User: The target is a glycosyl hydrolase family 13 catalytic domain-containing protein from saccharomyceta.

Target sequence: MTPPDSNYTTKKWWKEAIVYQIYPASFKSSKIGKDADGWGDVNGIIEKVPYLKNLGVDIIWLSPIYKSPQKDMGYDIANYKFIDPRYGTLSDVDHLIKALKDHGMKLMMDLVVNHTSDQHDWFLESAKSKCSPKRNWYIWKPPKGFDSTGKPVPPNNWAQILGDARSAWTWHEGTQEFYLTLFSPEQVDLNWENPELVSAVYDVMEFWLRRGVAGFRMDVINLISKDQSFPDAPILDPNSKYQPGEKFYTNGPRFHEFMHGIYDNVLSK

Starting nanobody, numbered sequentially: QVQLQESGGGLVQPGGSLRLSCAASGTDIRFNRMGWYRQAPGKERELVASILGDRYIAYAESVEGRFTISRDNVKNTLYLQMNSLKPEDTAMYYCRDYLTNSWGQGTQVTVSS

This is the structural model for those sequences.
Amino acid sequence: MTPPDSNYTTKKWWKEAIVYQIYPASFKSSKIGKDADGWGDVNGIIEKVPYLKNLGVDIIWLSPIYKSPQKDMGYDIANYKFIDPRYGTLSDVDHLIKALKDHGMKLMMDLVVNHTSDQHDWFLESAKSKCSPKRNWYIWKPPKGFDSTGKPVPPNNWAQILGDARSAWTWHEGTQEFYLTLFSPEQVDLNWENPELVSAVYDVMEFWLRRGVAGFRMDVINLISKDQSFPDAPILDPNSKYQPGEKFYTNGPRFHEFMHGIYDNVLSK
Amino acid sequence: QVQLQESGGGLVQPGGSLRLSCAASGTDIRFNRMGWYRQAPGKERELVASILGDRYIAYAESVEGRFTISRDNVKNTLYLQMNSLKPEDTAMYYCRDYLTNSWGQGTQVTVSS
């Protein structure tokens, strides 16, 4: 991992900050009566800011509150610039940022940019056709062929990271190609090789920074660079049709370049 | 050179607990998918639990609710907390780093009255 900051030896406030992680669904609800839905929300967190200040917290790390189908506890993001209605509104987040600032605290948001929900508008556009302007915002590959039953064969033997060792590739009937889904069929890997995708990620980060967010915790960010030859993985689990492919998508060849890009284009400003 | 060293195995009665450790060197487990496997006599080696990052955790059905995988990033050490142990949990337990395809030598867990 390459640090983004060339003055790393300079003392920075964040090196000694106390970070408290909040999963908003289970932390505190402000909803009562007929509005109660069993979910914590942003206004509930606001109510607890003085408590968190007394606890000695400097930074709140907030798990994802973006619009999401909730297939992976909010990490399957469908819109990076909207708040899921269960948690509140953009205005509620602005209020939270102000409340934290008034108590000498800061907000750090969870940013998931290895993949999006398959319900994200970017993916819906990508999937319309092979000629879509956003086709290459995701990773699409033709099948290697078709088996004796007519079923398409994935481009390689990679397994999903979790679950029952299913293929990492999900078939799209409408365009007759596979798309990469390292975590689940509902979470589609973004193509960081595409500069337009990278610019869109910078725009998301800038949107939140302009609103007063102090920084981001980046989920599985070391998976954003993949070996572009997409080679078969070695047979490591001989009783499984699909194999762990981590060698080819973890700490990949352009990972440090992509991290430097984020620093140079967004975080250094 | 990658080295994974398991410890914490032993003899325990049914219902007991053990905590396995896997000290890693030559690799940084903060960002690697790590796993615990086990192999009972006469059986194939099987996945027990795996972890990637701080939230991508999977358990075998047979151990879910009883075992907990975790890691200490400062000590570069992977853990498996095993509670409510059963005779069926008797096996040699192995630590795995998926990125480097490295395995430890194993630590024996024996659950017996």
């Amino acid at each position: 991992m390459t640090p983004p900051d060339s003055n790393y030896t300079t003392k920075k406030w964040w090196k000694e900050a106390i970070v408290y992680q909040i999963y908003p669904a289970s932390f505190k609800s402000s909803k009562i009566g007929k509005d109660a839905d069993g979910w914590g929300d942003v206004n509930g967190i606001i109510e607890k800011v003085p408590y968190l200040k007394n606890l000695g917290v400097d930074i709140i790390w907030l798990s994802p509150i973006y619009k999401s189908p909730q297939k992976d506890m909010g990490y399957d993001i469908a819109n990076y610039k909207f708040i899921d209605p269960r948690y509140g509104t953009l205005s509620d987040v602005d209020h939270l940022i102000k409340a934290l600032k008034d108590h000498g605290m800061k907000l750090m948001m969870d940013l998931v940019v290895n993949h999006t929900s398959d319900q994200h508008d970017w993916f819906l556009e990508s999937a319309k056709s092979k000629c879509s302007p956003k086709r290459n915002w995701y990773i699409w590959k033709p099948p290697k062929g078709f088996d004796s039953t007519g079923k398409p064969v994935p481009p390689n033997n990679w397994a999903q990271i979790l679950g029952d060792a299913r293929s990492a590739w999900t078939w799209h009937e409408g365009t007759q190609e596979f798309y990469l889904t390292l975590f689940s069929p509902e979470q589609v890997d973004l193509n960081w090789e595409n500069p337009e995708l990278v610019s869109a990620v910078y725009d998301v980060m800038e949107f939140w920074l302009r609103r007063g967010v102090a920084g981001f915790r980046m989920d599985v960010i070391n998976l954003i660079s993949k070996d572009q030859s997409f080679p078969d993985a070695p047979i490591l689990d001989p009783n499984s049709k699909y194999q762990p492919g981590e060698k080819f998508y973890t700490n990949g060849p352009r990972f440090h370049e992509f991290m430097h890009g984020i620093y140079d284009n967004v975080l250094s400003k | 050179q990658v080295q994974l060293q398991e410890s914490g195995g032993g003899l325990v009665q049914p219902g007991g607990s053990l905590r396995l450790s896997c000290a890693a060197s030559g690799t940084d487990i903060r960002f690697n998918r790590m796993g615990w496997y086990r192999q009972a006599p006469g059986k194939e080696r099987e996945l027990v639990a795996s972890i990637l990052g701080d939230r991508y955790i999977a358990y075998a059905e047979s151990v879910e609710g009883r075992f907990t995988i975790s890691r200490d990033n400062v000590k570069n050490t992977l853990y498996l907390q095993m509670n409510s142990l059963k005779p069926e949990d008797t096996a040699m337990y192995y630590c795995r780093d998926y990125l480097t395809n490295s395995w430890g030598q194993g630590t024996q867990v024996t659950v017996s009255s």

Expert: Every structure and binding effect here is a computed prediction, and none of these nanobodies has been made or tested.

User: The first step is N32R, L52T and L99N. In the nanobody, Asn32 in CDR1 grazes the target's Asn251, Leu52 in CDR2 rests on Ile161, Phe183 and Val220, and Leu99 in CDR3 lies against Lys247 and Thr250. What happens?

Expert: The modelled interaction gets much weaker, and no reliable pose emerges. Replacing two leucines with polar residues may sacrifice hydrophobic contact, though the added arginine could also contribute. The starting sequence remains the working design.

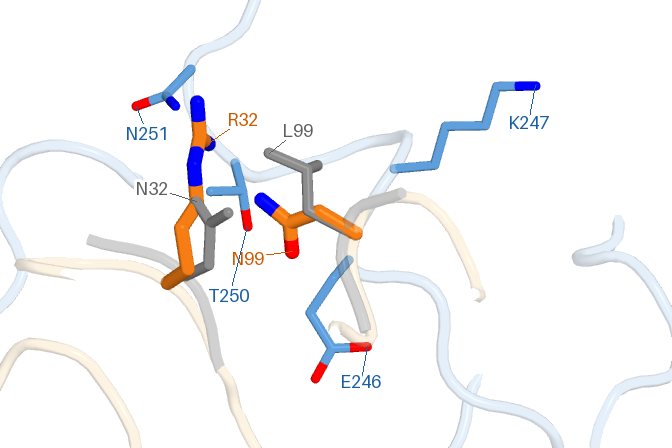
L99N and N32R overlaid on the earlier pose near the target's Lys247, Thr250 and Asn251, with old side chains gray, new ones orange and target residues blue. Here and below, any dashes link polar atoms that lie close in one sampled model; the description keeps to bonds found in a majority of the models.

User: What about D54N, R55Q and L99R? In CDR2, Asp54 forms a salt bridge with the target's Arg217, close to the like-charged Asp219. Arg55 pairs with Asp72, hydrogen-bonds to its backbone and leans on Tyr75.

Expert: These are predicted to diminish binding sharply and are dropped. The placement becomes uncertain. Two charge pairs are removed and an arginine is introduced near the target's Lys247, but their effects can't be separated.

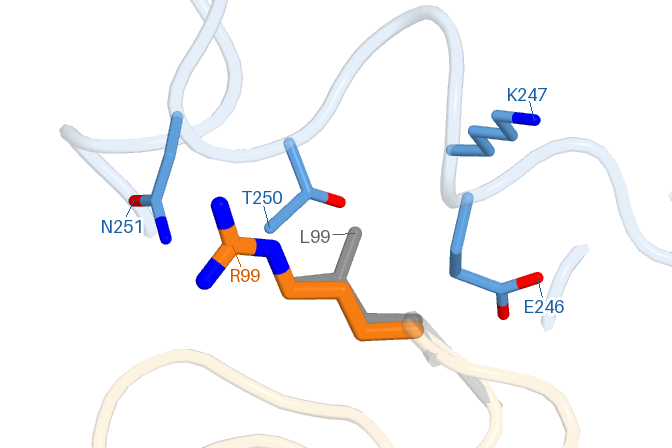
L99R overlaid on the earlier pose, with the target's Glu246, Lys247 and Thr250.

User: Next are Y56W, Y98W and N101S. Tyr56 in CDR2 sits among the target's Leu162, Phe183, Asp219 and Val220, hydrogen-bonding to Asp219. In CDR3, Tyr98 contacts Pro244 and Glu246, and Asn101 touches Leu236.

Expert: The predicted effect is strongly negative, with no dependable pose, so the working design stands. Tryptophan is bulkier than tyrosine and lacks its hydroxyl, which could matter in the enclosed site around position 56.

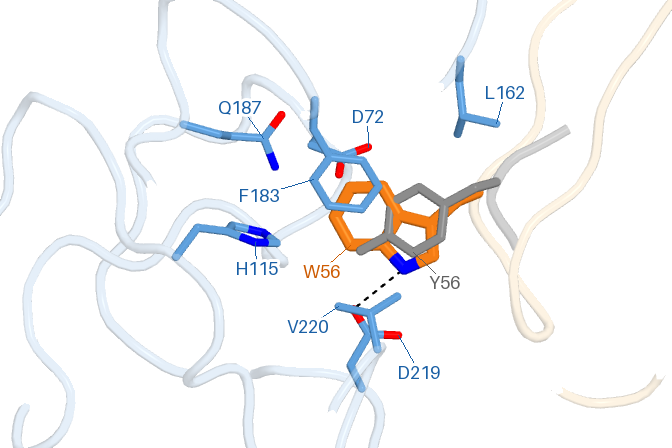
Y56W among the target's Leu162, Phe183, Asp219 and Val220.

User: Suppose Y56W comes with F31I and L99H instead. Phe31 in CDR1 lies against the target's Asn222 and makes a backbone hydrogen bond to it.

Expert: Predicted binding again falls steeply, and the set is discarded. The model can't place the nanobody with confidence. Trp56 is common to both setbacks, which makes it a suspect without isolating it.

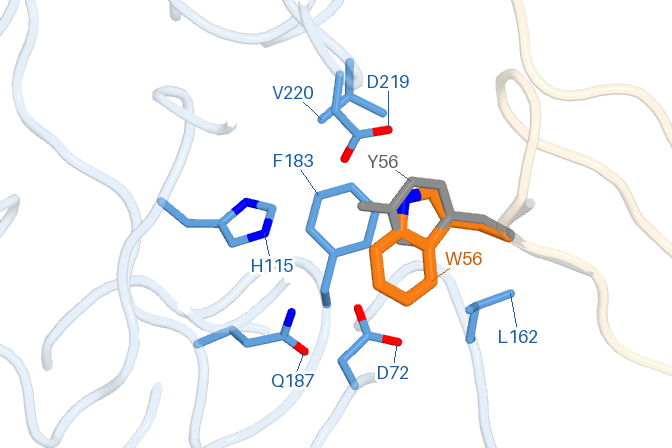
Y56W overlaid on the earlier pose, with the target's Leu162, Phe183 and Asp219.

User: And F31Y, Y56G and L99I, at those same three contact positions?

Expert: The modelled interaction is far weaker, with no settled pose, so nothing carries forward. The mutations at 31 and 99 are conservative, whereas glycine removes the whole ring at 56. Since larger and smaller replacements both accompany losses, tyrosine's shape and its bond to the target's Asp219 plausibly matter.

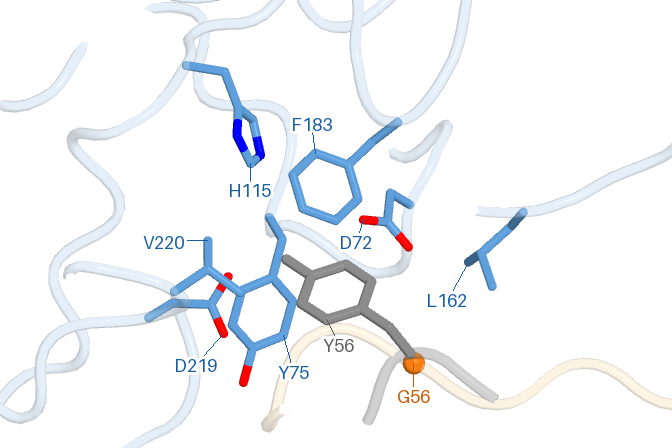
Y56G overlaid on the earlier pose, with the target's Leu162, Phe183, Asp219 and Val220.

User: How do S50T, A58I and L99T fare? In CDR2, Ser50 has no consistent target contact and Ala58 just brushes the target's Leu162. Leu99 still meets Lys247 and Thr250.

Expert: They are predicted to diminish binding greatly and are set aside. No trustworthy pose is available to explain why. Isoleucine might crowd the target's Leu162, or threonine at 99 might be too short to replace leucine's contacts.

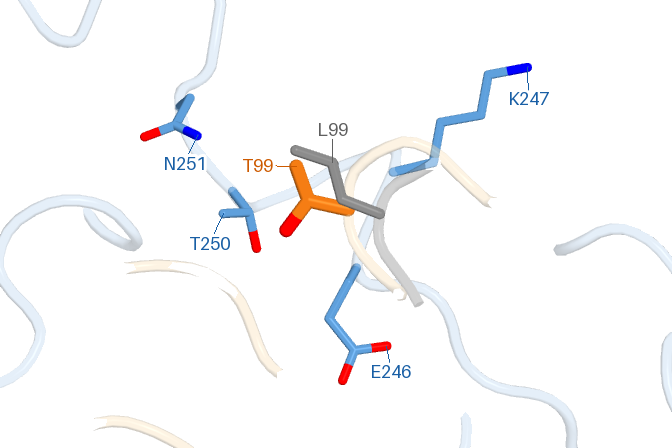
L99T beside the target's Glu246, Lys247 and Thr250.

User: Consider L52I, I57T and A58S, all in CDR2. Leu52 touches the target's Ile161, Phe183 and Val220, Ile57 has no lasting contact, and Ala58 skims Leu162.

Expert: The predicted effect is negative, though less severe than before, and the working design is unchanged. Ile52 keeps the target's Ile161 but loses Phe183 and Val220, while Thr57 and Ser58 contact about as little as their predecessors. Isoleucine branches closer to the backbone than leucine, so it probably fills this hydrophobic patch less well.

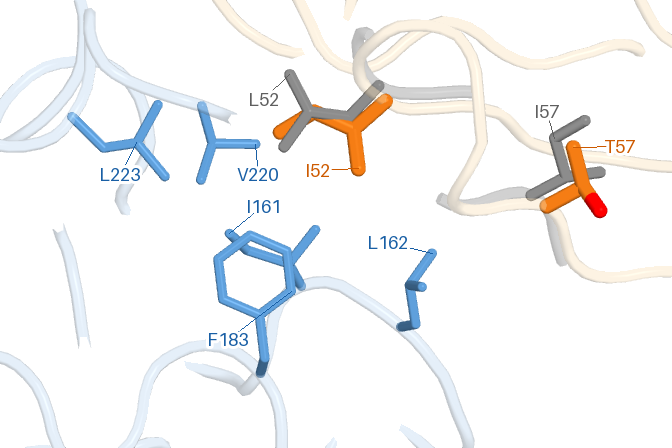
L52I and I57T near the target's Ile161, Leu162, Phe183 and Val220.

User: What do R33N, S50N and Y98F do? Arg33 in CDR1 rests on the target's Ile161 and Glu246, hydrogen-bonding to the backbone of the first and forming a salt bridge with the second. Ser50 makes no regular contact, and Tyr98 lies on Pro244 and Glu246.

Expert: The modelled interaction gets stronger, and this becomes the working design. Asn33 retains both partners, with a hydrogen bond to Glu246 replacing the salt bridge. Asn50 hydrogen-bonds to the backbone of the target's Ile161 and Gly163 and touches Leu162. Phe98 keeps the tyrosine's contacts.

Elsewhere, the nanobody's Leu47, Ala58 and Leu99 settle against Gly163, Leu162 and Glu246 respectively, while Phe31 loosens from Asn222. Asparagine's amide can both donate and accept hydrogen bonds, so a better grip on the loop's backbone is a likely reason, although no single mutation can take the credit.

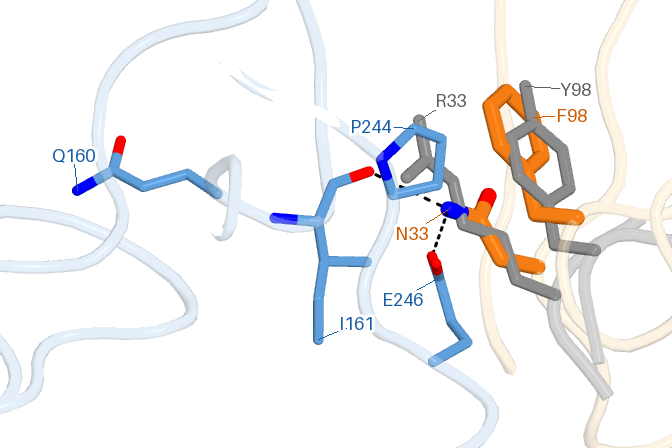
R33N and Y98F with the target's Ile161, Pro244 and Glu246.

User: From there, take N50S, D54G and I57K. Asn50 holds the target's Ile161 to Gly163 loop, Asp54 pairs with Arg217, and Ile57 now grazes Leu162.

Expert: Predicted binding drops heavily and the pose becomes unreliable, so these aren't kept. Serine is probably too short for the bonds Asn50 makes. Glycine also removes a charge pair and may make CDR2 more flexible.

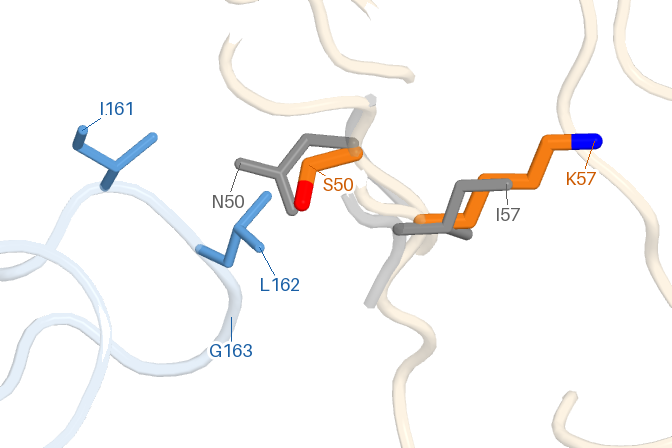
N50S and I57K overlaid on the earlier pose, by the target's Ile161, Leu162 and Gly163.

User: What of N50F, D54N and R96N? Asn50 and Asp54 have those same partners, and Arg96 in CDR3 forms a salt bridge with the target's Asp237.

Expert: The predicted effect is strongly negative, with no credible placement, and the working design stays. Phenylalanine's ring can't reproduce Asn50's hydrogen bonds. Every set that replaces Asp54 has also fared poorly, though always with other mutations present.

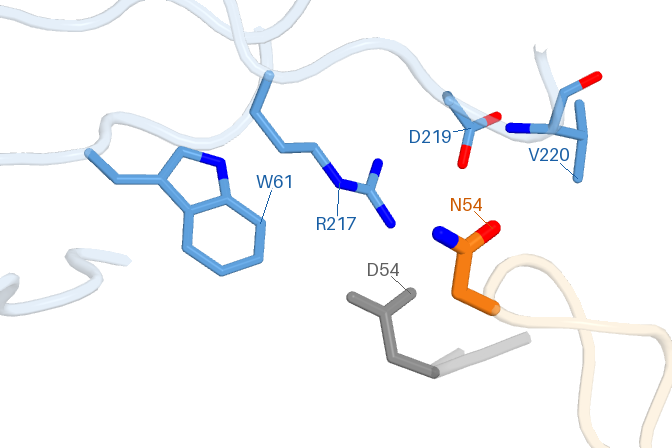
D54N overlaid on the earlier pose, near the target's Arg217 and Asp219.

User: Now R55T, R96V and N101I. The two arginines pair with the target's Asp72 and Asp237 respectively, Arg55 also touches Tyr75, and Asn101 sits against Leu236.

Expert: Together they are predicted to boost binding, and all three join the working design. Thr55 only brushes the target's Tyr75, Arg217 and Asp219. Val96 rests on Leu236, and Ile101 on Pro234, Leu236 and Pro244. The nanobody's Phe98 and framework Tyr37 also reach Leu236, while framework Glu44 trades its hydrogen bond to Asn239 for simple contact.

The likely gain is a hydrophobic cluster around the target's Leu236. Both salt bridges prove dispensable in this combination, perhaps because water competes for exposed charges.

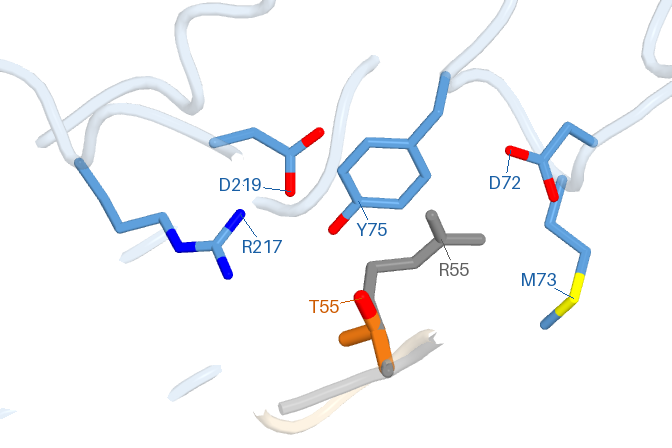
R55T near the target's Asp72, Tyr75, Arg217 and Asp219.

User: How about N33S, L52G and A58L? Asn33 bonds to the target's Glu246 and the backbone of Ile161, Leu52 now covers Ile161 and Phe183, and Ala58 touches Leu162.

Expert: The modelled interaction weakens greatly, leaving no clear pose, and the set is rejected. Serine may not span both of Asn33's partners, glycine would leave a hydrophobic patch uncovered, and leucine may be too large at 58.

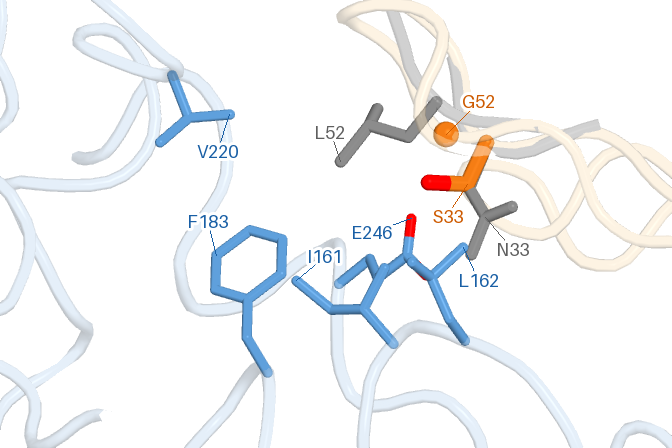
N33S and L52G overlaid on the earlier pose, with the target's Ile161, Phe183 and Glu246.

User: What happens with F31L, F98K and L99Q? Phe31 only grazes the target's Asn222, Phe98 lies on Leu236 and Pro244, and Leu99 contacts Glu246, Lys247 and Thr250.

Expert: They are predicted to diminish binding substantially and aren't adopted. Leu31 has no stable contact. Lys98 still touches the target's Leu236 and Pro244, Gln99 keeps Glu246 and hydrogen-bonds to Thr250 but loses Lys247, and the nanobody's Ile101 slips off Pro234. A charge in the hydrophobic cluster and reduced packing probably outweigh the new bond.

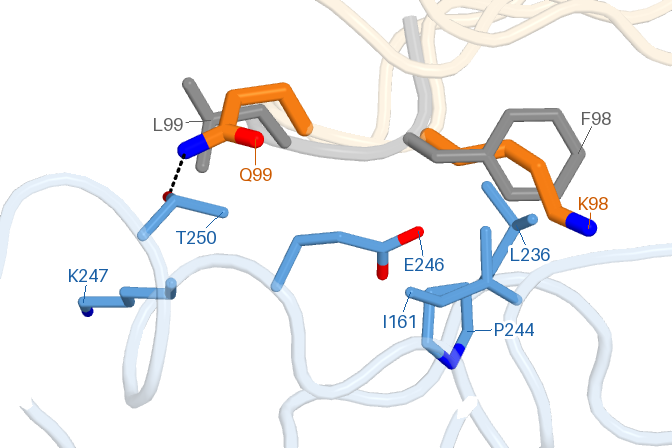
F98K and L99Q with the target's Leu236, Pro244, Glu246, Lys247 and Thr250.

User: And N50S, V96R and I101N? Asn50 bonds to the backbone of the target's Ile161 and Gly163, Val96 touches Leu236, and Ile101 contacts Pro234, Leu236 and Pro244.

Expert: The predicted effect is strongly negative, and without a convincing pose. The working design is retained. Restoring these starting residues presumably strips both the loop's hydrogen bonds and part of the hydrophobic cluster. The starting nanobody does have a pose with them, so their effect seems to depend on the surrounding sequence.

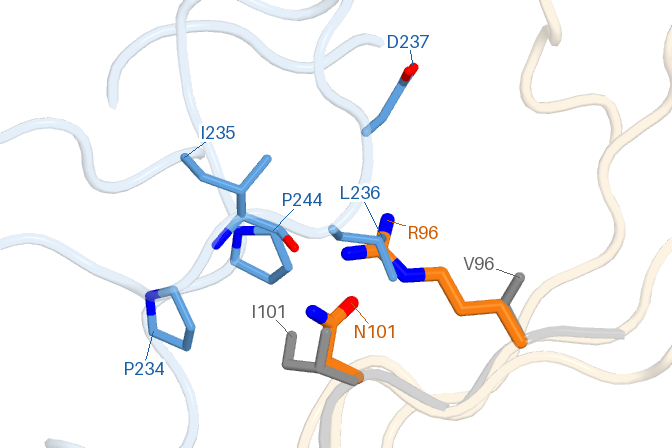
I101N and V96R overlaid on the earlier pose, near the target's Pro234, Leu236, Asp237 and Pro244.

User: Which design is best overall?

Expert: The one carrying R33N, S50N, R55T, R96V, Y98F and N101I. Its predicted binding is far stronger than the start's, and its interface is modelled with confidence.

Final nanobody: QVQLQESGGGLVQPGGSLRLSCAASGTDIRFNNMGWYRQAPGKERELVANILGDTYIAYAESVEGRFTISRDNVKNTLYLQMNSLKPEDTAMYYCVDFLTISWGQGTQVTVSS

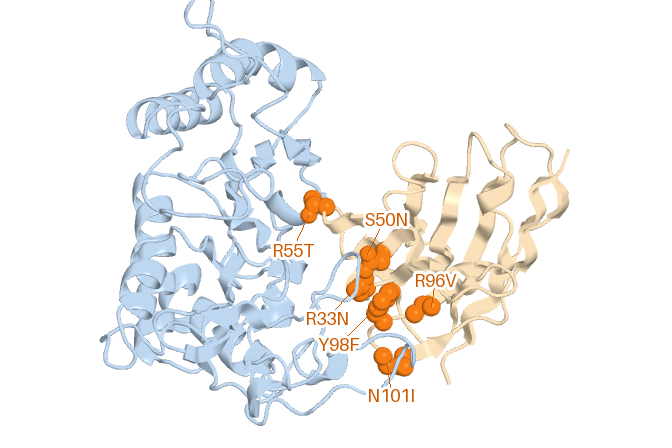
The whole final complex, with the target pale blue, the nanobody pale orange and the side chains that differ from the start as orange spheres.

User: What does this target want from a binder?

Expert: The predictions favor three features. One is asparagine at nanobody positions 33 and 50, bonding to the backbone of the target's Ile161 and Gly163 and to Glu246. Another is a close fit in CDR2, with Leu52 on the target's Ile161 and Phe183, Tyr56 bonded to Asp219, and a small Ala58 against Leu162. The third is a hydrophobic CDR3. Val96, Phe98 and Ile101 surround the target's Leu236 with help from framework Tyr37 and Trp103, while Leu99 covers Glu246, Lys247 and Thr250.

They disfavor polar or charged residues in that CDR3 cluster, resizing Tyr56, and replacing Leu52 or Leu99. The starting salt bridges at 33, 55 and 96 appear unnecessary. Asp54 is prudent to keep, although it isn't among the final design's main contacts. Because mutations always come in threes, each of these preferences remains an inference.